# A nanobody against the core-binding domain of XerD

An isoleucine ends the target chain, and in the starting model all three CDR loops of the nanobody gather around it. The target is the core-binding domain of the tyrosine recombinase XerD from Rickettsia conorii.

Target sequence: MGFIAQFLEMLLAERALSKNSILSYKRDLFDFQNYLAKHKLSELNITTENIRDWIEYLASNDLQARSINRKISTIKSYYEFLI

Starting nanobody: EVQLVESGGGLVQPGGSLRLSCAASGFTDSRYRDYWVRQAPGKGLEWVATIRSDGKRTYYVDSVKGRFTISRDNAKKSLYLQMNSLRAEDTAVYYCARFARIRSGDGGETVYTDYRGQGTLVTVSS

Computed backbone of the complex, before any changes:
């Protein structure tokens, strides 16, 4: 069981977020995990440089700024939860 | 040289209890997530229990809920796993682990990294 499932459970139980909000967080985290796997990185060993590279990757794939900002916010919330 | 050192493993009969301890040393960051994983003979790693940095929120894999309790003593820099009502299926090497945020030296770069101890064997058998 990964830490993502614990985070999503916290969002549902403690913050009472809507189902659509939970699904959005889940999609953002799944996309992030896929990126990390493709680049042979672990979510449990991440630097700020790795995050900057990920953001540049998103921008180079024509994601809108609003979508990128949402994904950044999701990842920040996730790591704040983990610690 | 950070270290996580597990102890308290051993042989116990089904229905018995054990308390595992994990001594943490060399860590300078005060914000971390502690957890236990286990590896049964011939199997992969299975996450067992987590305690968050505030020490109050805990999570358990379904197979151990109601039987295992994770706890932490910050003064002793120790993590514990109380295991009750043990079953043969709980036989495994148990590892404590710590996910921590640390800051690198001159650059001030934030790094999130995971540490794991060497393990302690728990055998549940008649």
């Amino acid at each position: 069981m990964g830490f993502i499932a614990q985070f999503l459970e916290m969002l549902l139980a403690e913050r009472a977020l809507s189902k659509n909000s939970i699904l959005s967080y889940k999609r953002d985290l799944f996309d992030f995990q896929n990126y990390l796997a493709k680049h042979k990185l672990s979510e449990l060993n991440i630097t700020t440089e790795n995050i900057r590279d990920w953001i540049e990757y998103l921008a180079s794939n024509d994601l809108q700024a609003r979508s990128i900002n949402r994904k950044i916010s999701t990842i920040k919330s996730y790591y704040e939860f983990l610690i | 040289e950070v270290q996580l050192v597990e102890s308290g493993g051993g042989l116990v009969q089904p229905g018995g209890s054990l308390r595992l301890s994990c001594a943490a040393s060399g860590f300078t960051d005060s914000r971390y997530r502690d957890y236990w994983v286990r590896q049964a003979p011939g199997k992969g790693l299975e996450w067992v229990a987590t305690i968050r940095s505030d020490g109050k929120r805990t999570y358990y894999v379904d197979s151990v809920k109601g039987r295992f309790t994770i706890s932490r003593d910050n003064a002793k820099k120790s993590l514990y796993l109380q295991m009750n009502s043990l079953r043969a299926e709980d036989t495994a090497v148990y590892y404590c682990a710590r996910f921590a945020r640390i800051r690198s030296g001159d650059g001030g770069e934030t790094v999130y990294t995971d540490y794991r101890g060497q393990g302690t064997l728990v055998t549940v058998s008649s």

Numbering is sequential along each chain and follows no antibody scheme. The terminal isoleucine, I83, belongs to a largely hydrophobic surface with target F3, L44, Y79, F81 and L82. Beside it, the binder's CDR3 pairs backbone to backbone with the target stretch from L44 to T48.

Every structure and effect reported here comes from computational prediction of the interface, not from measurement. Each step makes replacements in the incumbent, the best design so far, and is judged against it.

## The hydrophobic surface and its borders

Step 1, Y32->M + T50->E, is predicted to bind far worse than the starting design. Binder Y32 in CDR1 only grazes target I83, as T50 in CDR2 does target F3 and Q6. The variant has no reliable placement on the target. A carboxylate beside the F3 ring may be costly, but the two replacements cannot be separated.

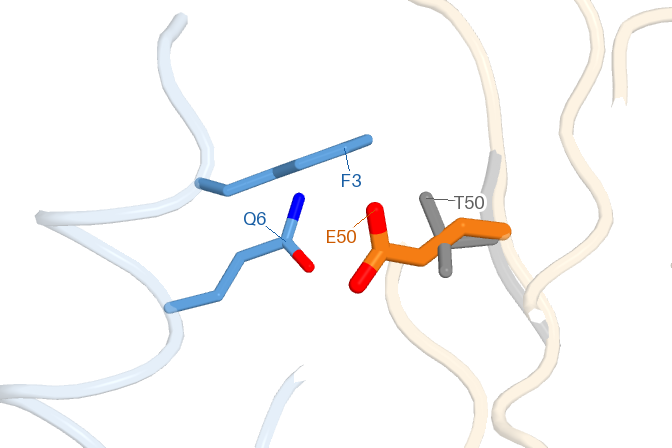
T50->E overlaid on the earlier pose, with the old side chain gray, the new one orange, and target F3 and Q6 blue. Each close-up shows one of several predicted models, with close polar atoms joined by dashes; some don't hold up in repeat predictions, and the text doesn't count them.

In step 2, the computation has Y35->R + D114->V weakening binding greatly. Binder Y35 in CDR1 rests against target F3, while D114 in CDR3 lies against target L44 and pairs with its backbone. The new contacts are too uncertain to read, though a charged arginine is plausibly a poor substitute for a ring next to F3.

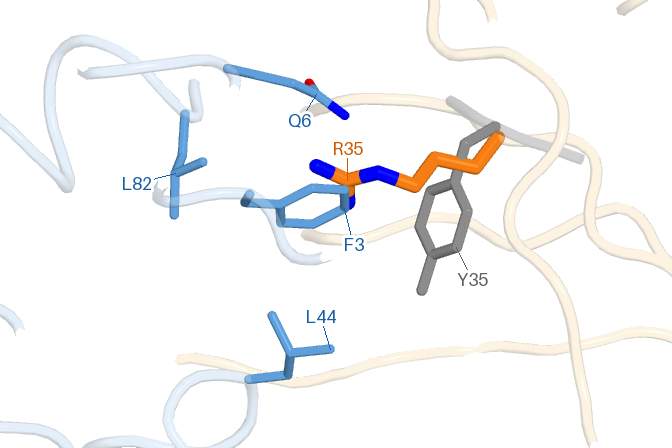
Y35->R overlaid on the earlier pose, with target F3, Q6, L44 and L82.

The predicted outcome of step 3, T110->S, is essentially no change. This CDR3 residue pairs with target T48 through the main chain, which serine can do equally well. It adds a hydrogen bond to T48, while binder E109 loses its hold on target T47. These shifts may offset each other, and the replacement is not kept.

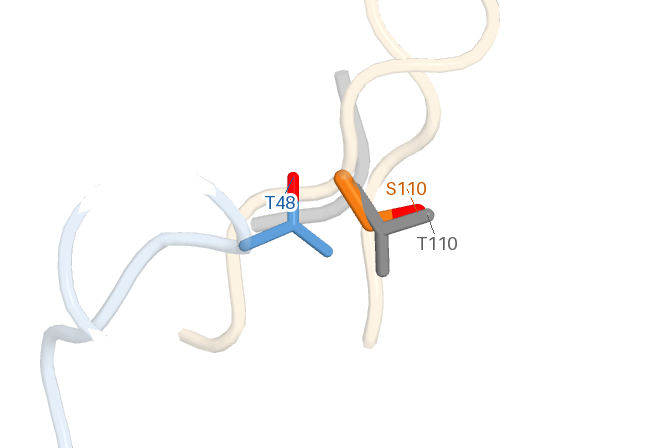
T110->S beside target T48.

Step 4, Y32->H + F99->H, is expected to leave the binder far less able to bind. Unlike the peripheral Y32, binder F99 in CDR3 nests among target L44, Y79, L82 and I83. Histidine is smaller and more polar, so it probably suits this hollow poorly. That remains an inference, since both residues change and the variant's pose is unreliable.

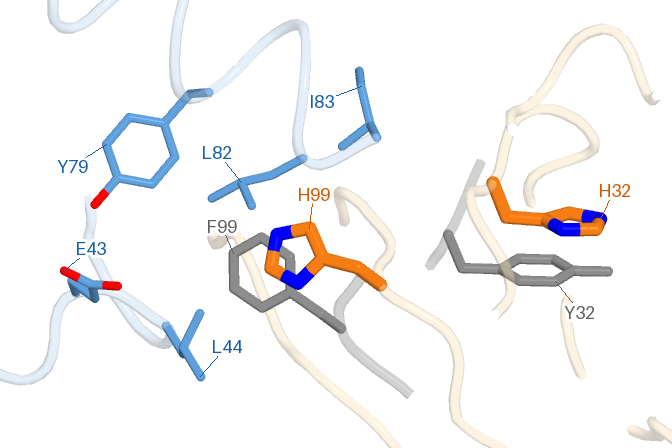
F99->H and Y32->H with target E43, L44, Y79, L82 and I83.

Step 5, A100->G, is computed to be about equivalent to the incumbent. Alanine and glycine at this CDR3 position both merely brush target I83. Binder E109 loses its contacts with target T47 but also escapes the like charge of target E49, perhaps an even trade. Alanine stays.

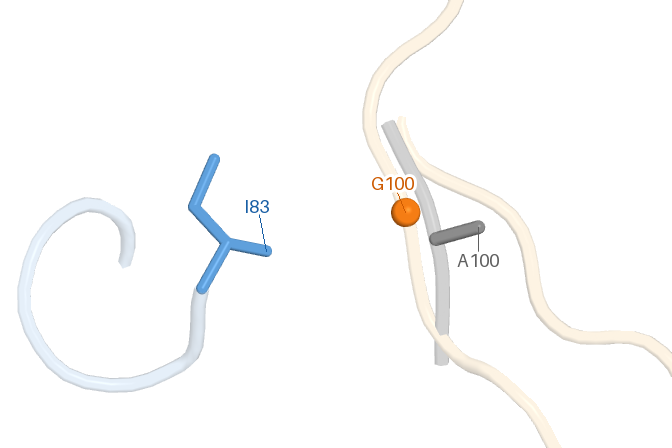
A100->G beside target I83.

In step 6, R52->N + F99->Y is predicted to weaken binding sharply. Binder R52 in CDR2 lies against target F81, and asparagine has much less reach. Tyrosine keeps the ring at position 99 but brings a hydroxyl into mostly nonpolar surroundings. Either could explain why the model settles on no clear arrangement.

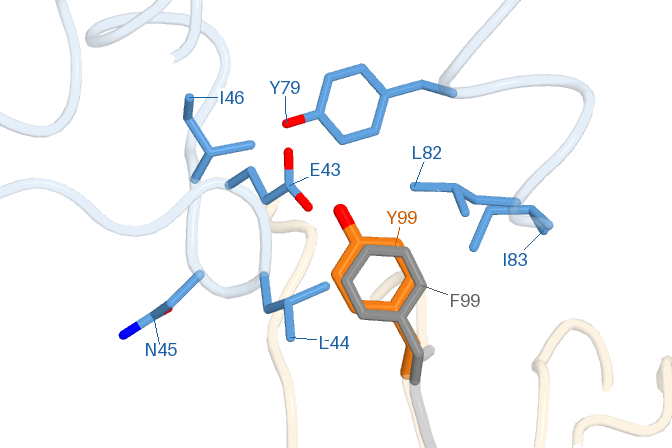
F99->Y among target residues including L44, Y79, L82 and I83.

For step 7, R52->F + V111->I, the modelled outcome is a loss. Binder R52 leans on target F81, and V111 in CDR3 on target T47. Both replacements offer hydrophobic surface, yet the variant cannot be placed with confidence. Shape may matter more than greasiness here, although neither replacement is tested alone.

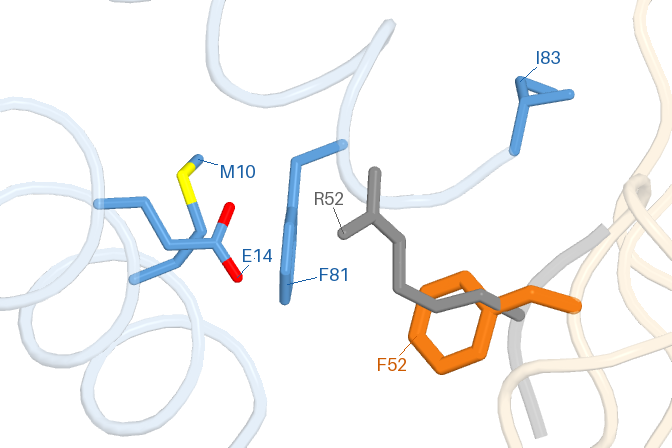
Binder R52->F with target M10, E14, F81 and I83.

The step 8 variant, Y35->W + S53->R, is expected to be less able to bind. Binder Y35 meets target F3, and S53 in CDR2 hydrogen-bonds to the backbone of target I83. Both new side chains are bulkier and could crowd the interface, but there is no dependable pose to confirm it.

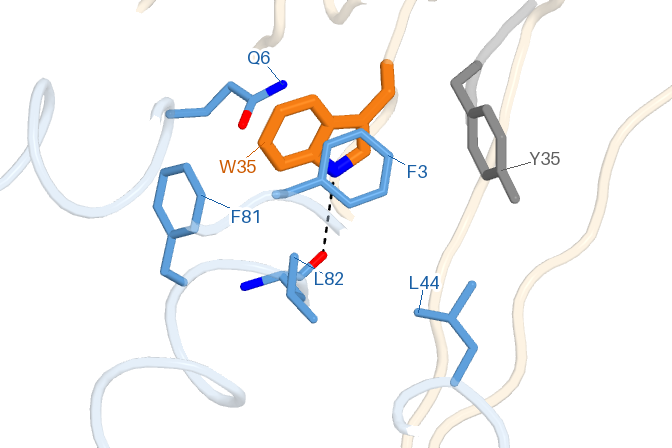
Y35->W with target F3, Q6, L44, F81 and L82.

Step 9, Y35->V, is predicted to be far worse than the incumbent, which is still the starting design. Here the loss belongs to a single position. The variant's placement is uncertain, but a short, branched valine probably cannot cover target F3 as tyrosine does. Together with the arginine and tryptophan variants, this suggests a preference for a ring of about tyrosine's size.

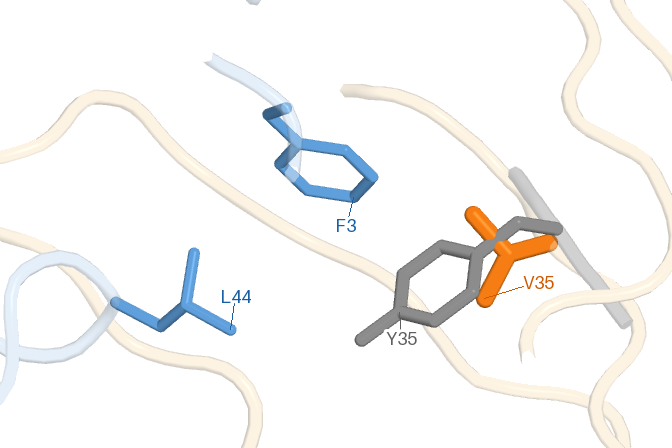
Y35->V overlaid on the earlier pose, with target F3 and L44.

## The target's strand and amino terminus

In step 10, T110->S + D114->F is predicted to strengthen binding, and the variant becomes the incumbent. Binder F114 keeps the packing and backbone bond with target L44 and also reaches target M1 and F3. An aromatic ring suits these nonpolar neighbours better than a carboxylate does. S110 again adds a hydrogen bond to target T48. Since it was neutral alone, F114 is the likely source of the gain, though the two may cooperate.

CDR1 also shifts. Binder R33 gives up target F3, Q6 and the L82 backbone for I83 and the F81 backbone, while binder Y35 takes up a hydrogen bond to the L82 backbone.

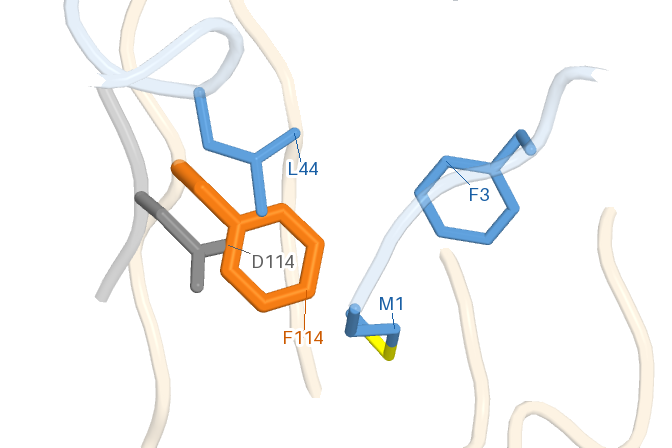
D114->F with target M1, F3 and L44.

The computed outcome of step 11, F99->V + T113->S, is a large loss. In the incumbent, F99 fills the hydrophobic hollow and T113, also in CDR3, hydrogen-bonds to target N45. Serine retains a hydroxyl, whereas valine gives up much of the ring's volume. Suspicion therefore falls on position 99, without a trustworthy pose or a single replacement to prove it.

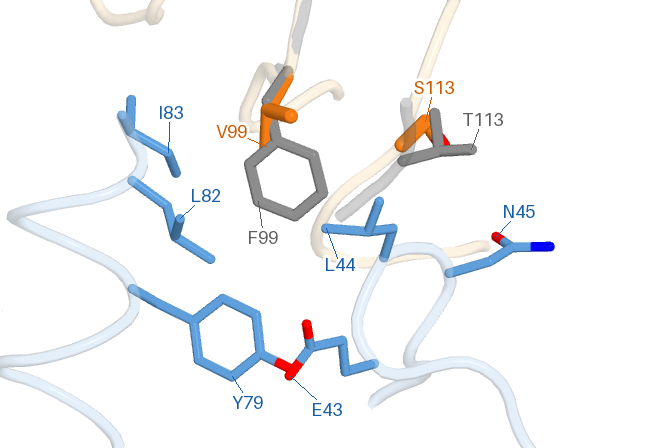
F99->V and T113->S with target residues including L44, N45, Y79 and I83.

Step 12, Y112->R, is expected to leave the binder much less able to engage the target. Binder Y112 in CDR3 pairs with the backbone of target I46 and presses against I46, Y79 and I83, linking the strand to the hydrophobic surface. The arginine variant finds no convincing placement, presumably because a flexible, charged side chain cannot reproduce that packing.

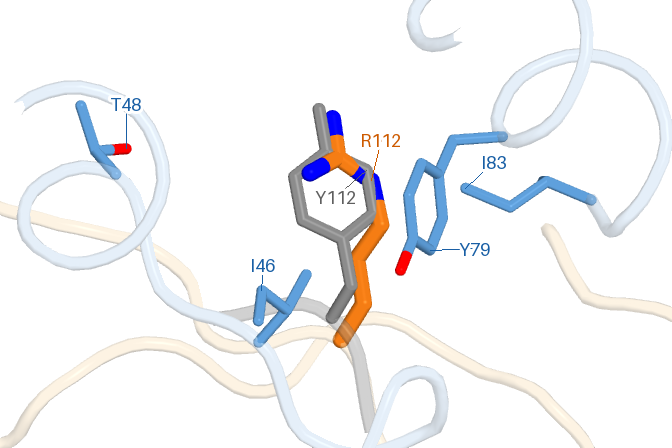
Y112->R with target I46, T48, Y79 and I83.

Step 13, V111->Y + F114->Y, is modelled as worse than the incumbent. Binder Y111 touches target T47 as valine does, gaining no new partner. Y114 keeps target F3 and L44 but loses M1, and binder S110 loses its added bond to target T48. A hydroxyl may be unwelcome near the methionine, but either replacement could contribute.

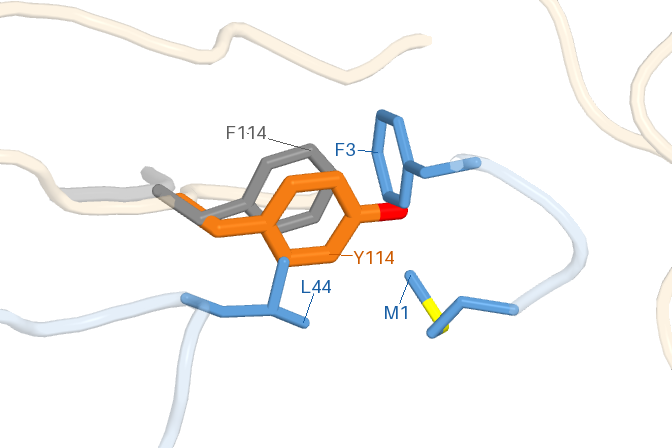
F114->Y with target M1, F3 and L44.

## Loop positions around the rim

In step 14, Y32->F is predicted to leave binding about unchanged. With or without its hydroxyl, this CDR1 ring only skims target I83, so the hydroxyl appears to contribute little. The incumbent keeps tyrosine.

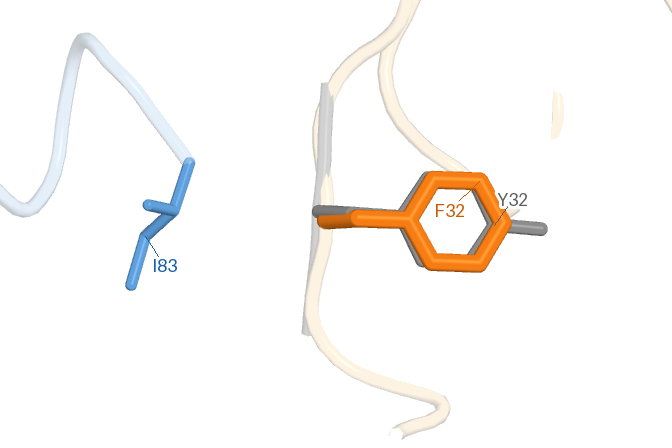
Y32->F beside target I83.

The predicted outcome of step 15, S104->T, is an improvement, and it is carried forward. Neither residue at this CDR3 position makes lasting contact with the target, and binder Y112 actually loses its packing against target I46. The contacts do not explain the gain. Threonine's branching might favor a useful loop shape, but that is conjecture.

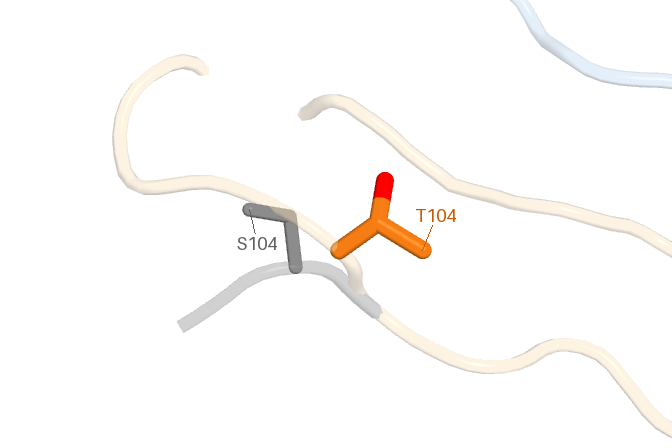
S104->T, with no target residue close enough to be drawn.

Step 16, A100->G, is expected to leave this incumbent far less able to bind. The light touch on target I83 disappears, and framework residue W47 loses target M1. The same replacement was neutral in step 5, before CDR3 acquired T104, S110 and F114. Glycine's flexibility may cost more in the altered loop, a reminder that tolerance in one background need not carry to another.

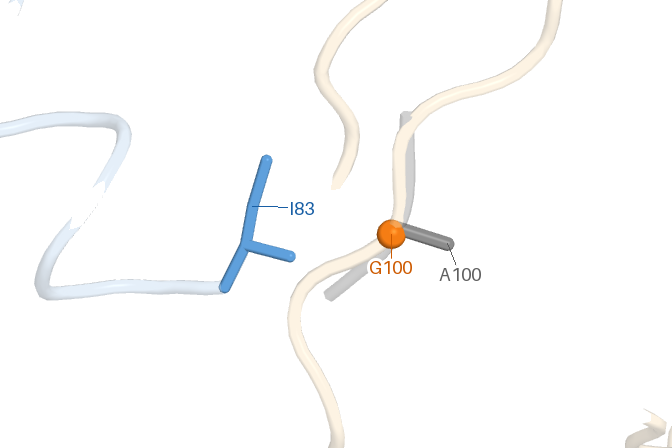
A100->G beside target I83.

Step 17, S110->E, is computed to be far worse than the incumbent. Main-chain pairing with target T48 survives, but the added hydrogen bond is lost, while binder V111 and T113 gain packing against target N45. Threonine also lacked that bond at no apparent cost, so glutamate's size or charge is the likelier problem, perhaps because binder E109 and target E49 are nearby.

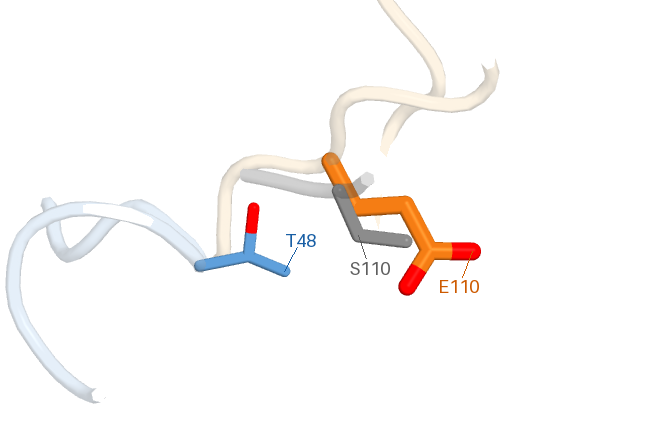
S110->E beside target T48.

In step 18, S53->E is predicted to strengthen binding, and it is kept. In this incumbent, S53 in CDR2 no longer holds its original bond to target I83, and glutamate finds no consistent partner either. A longer-range electrostatic effect is possible, but direct contacts offer no explanation.

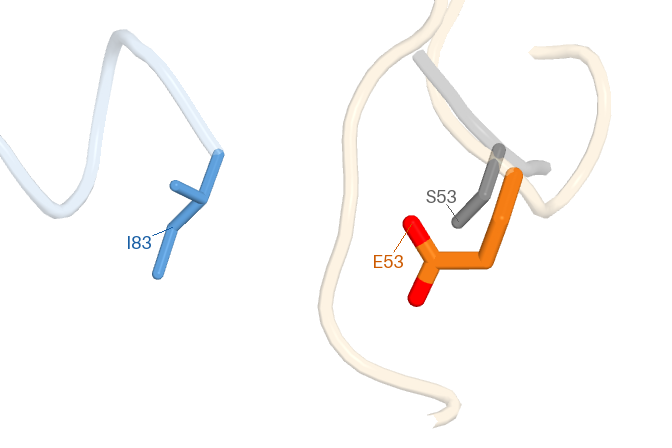
S53->E with target I83.

## The whole interface

The best design carries S53->E + S104->T + T110->S + D114->F. It is predicted to bind far better than the start, and its interface is modelled with confidence.

Final nanobody: EVQLVESGGGLVQPGGSLRLSCAASGFTDSRYRDYWVRQAPGKGLEWVATIREDGKRTYYVDSVKGRFTISRDNAKKSLYLQMNSLRAEDTAVYYCARFARIRTGDGGESVYTFYRGQGTLVTVSS

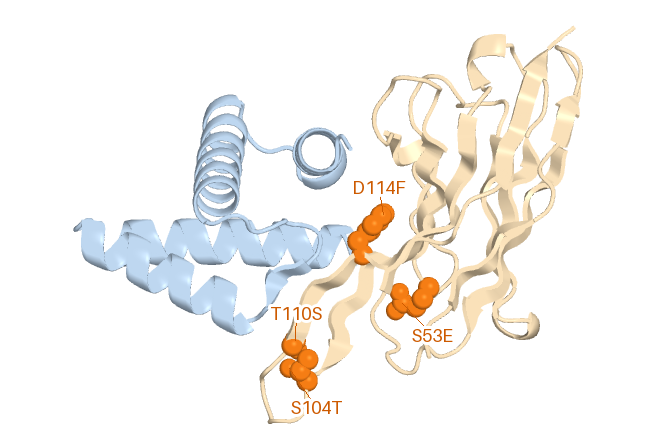
The final complex, with the target pale blue, the binder pale orange, and side chains that differ from the start as orange spheres.

The predictions favor well-fitted aromatic rings over the target's hydrophobic surface. Binder F99 sits among target F3, L44, Y79, L82 and I83. Y35 covers target F3 and bonds to the L82 backbone, Y112 lies on target Y79 and I83, and F114 reaches target M1, F3 and L44. Framework residues V37, L45 and W47 also gather around target M1.

They also favor preserving CDR3's backbone pairing, through binder positions 110, 112 and 114, with target T48, I46 and L44. A small serine or threonine suits position 110. Salt bridges complete the final model, joining binder R31 to target E80, binder R57 to target E14, and binder E109 to target R52, although no step tests them directly. Binder T104 and E53 are favored without lasting contacts of their own.

The predictions argue against arginine at binder position 112, valine at 35, glutamate at 110, and glycine at 100 in the altered CDR3. Every variant replacing binder F99 or R52 also fares worse, though always alongside another replacement. Overall, the models favor a binder that keeps the strand paired, covers the nonpolar surface with rings of suitable size, and keeps new charges out of that core.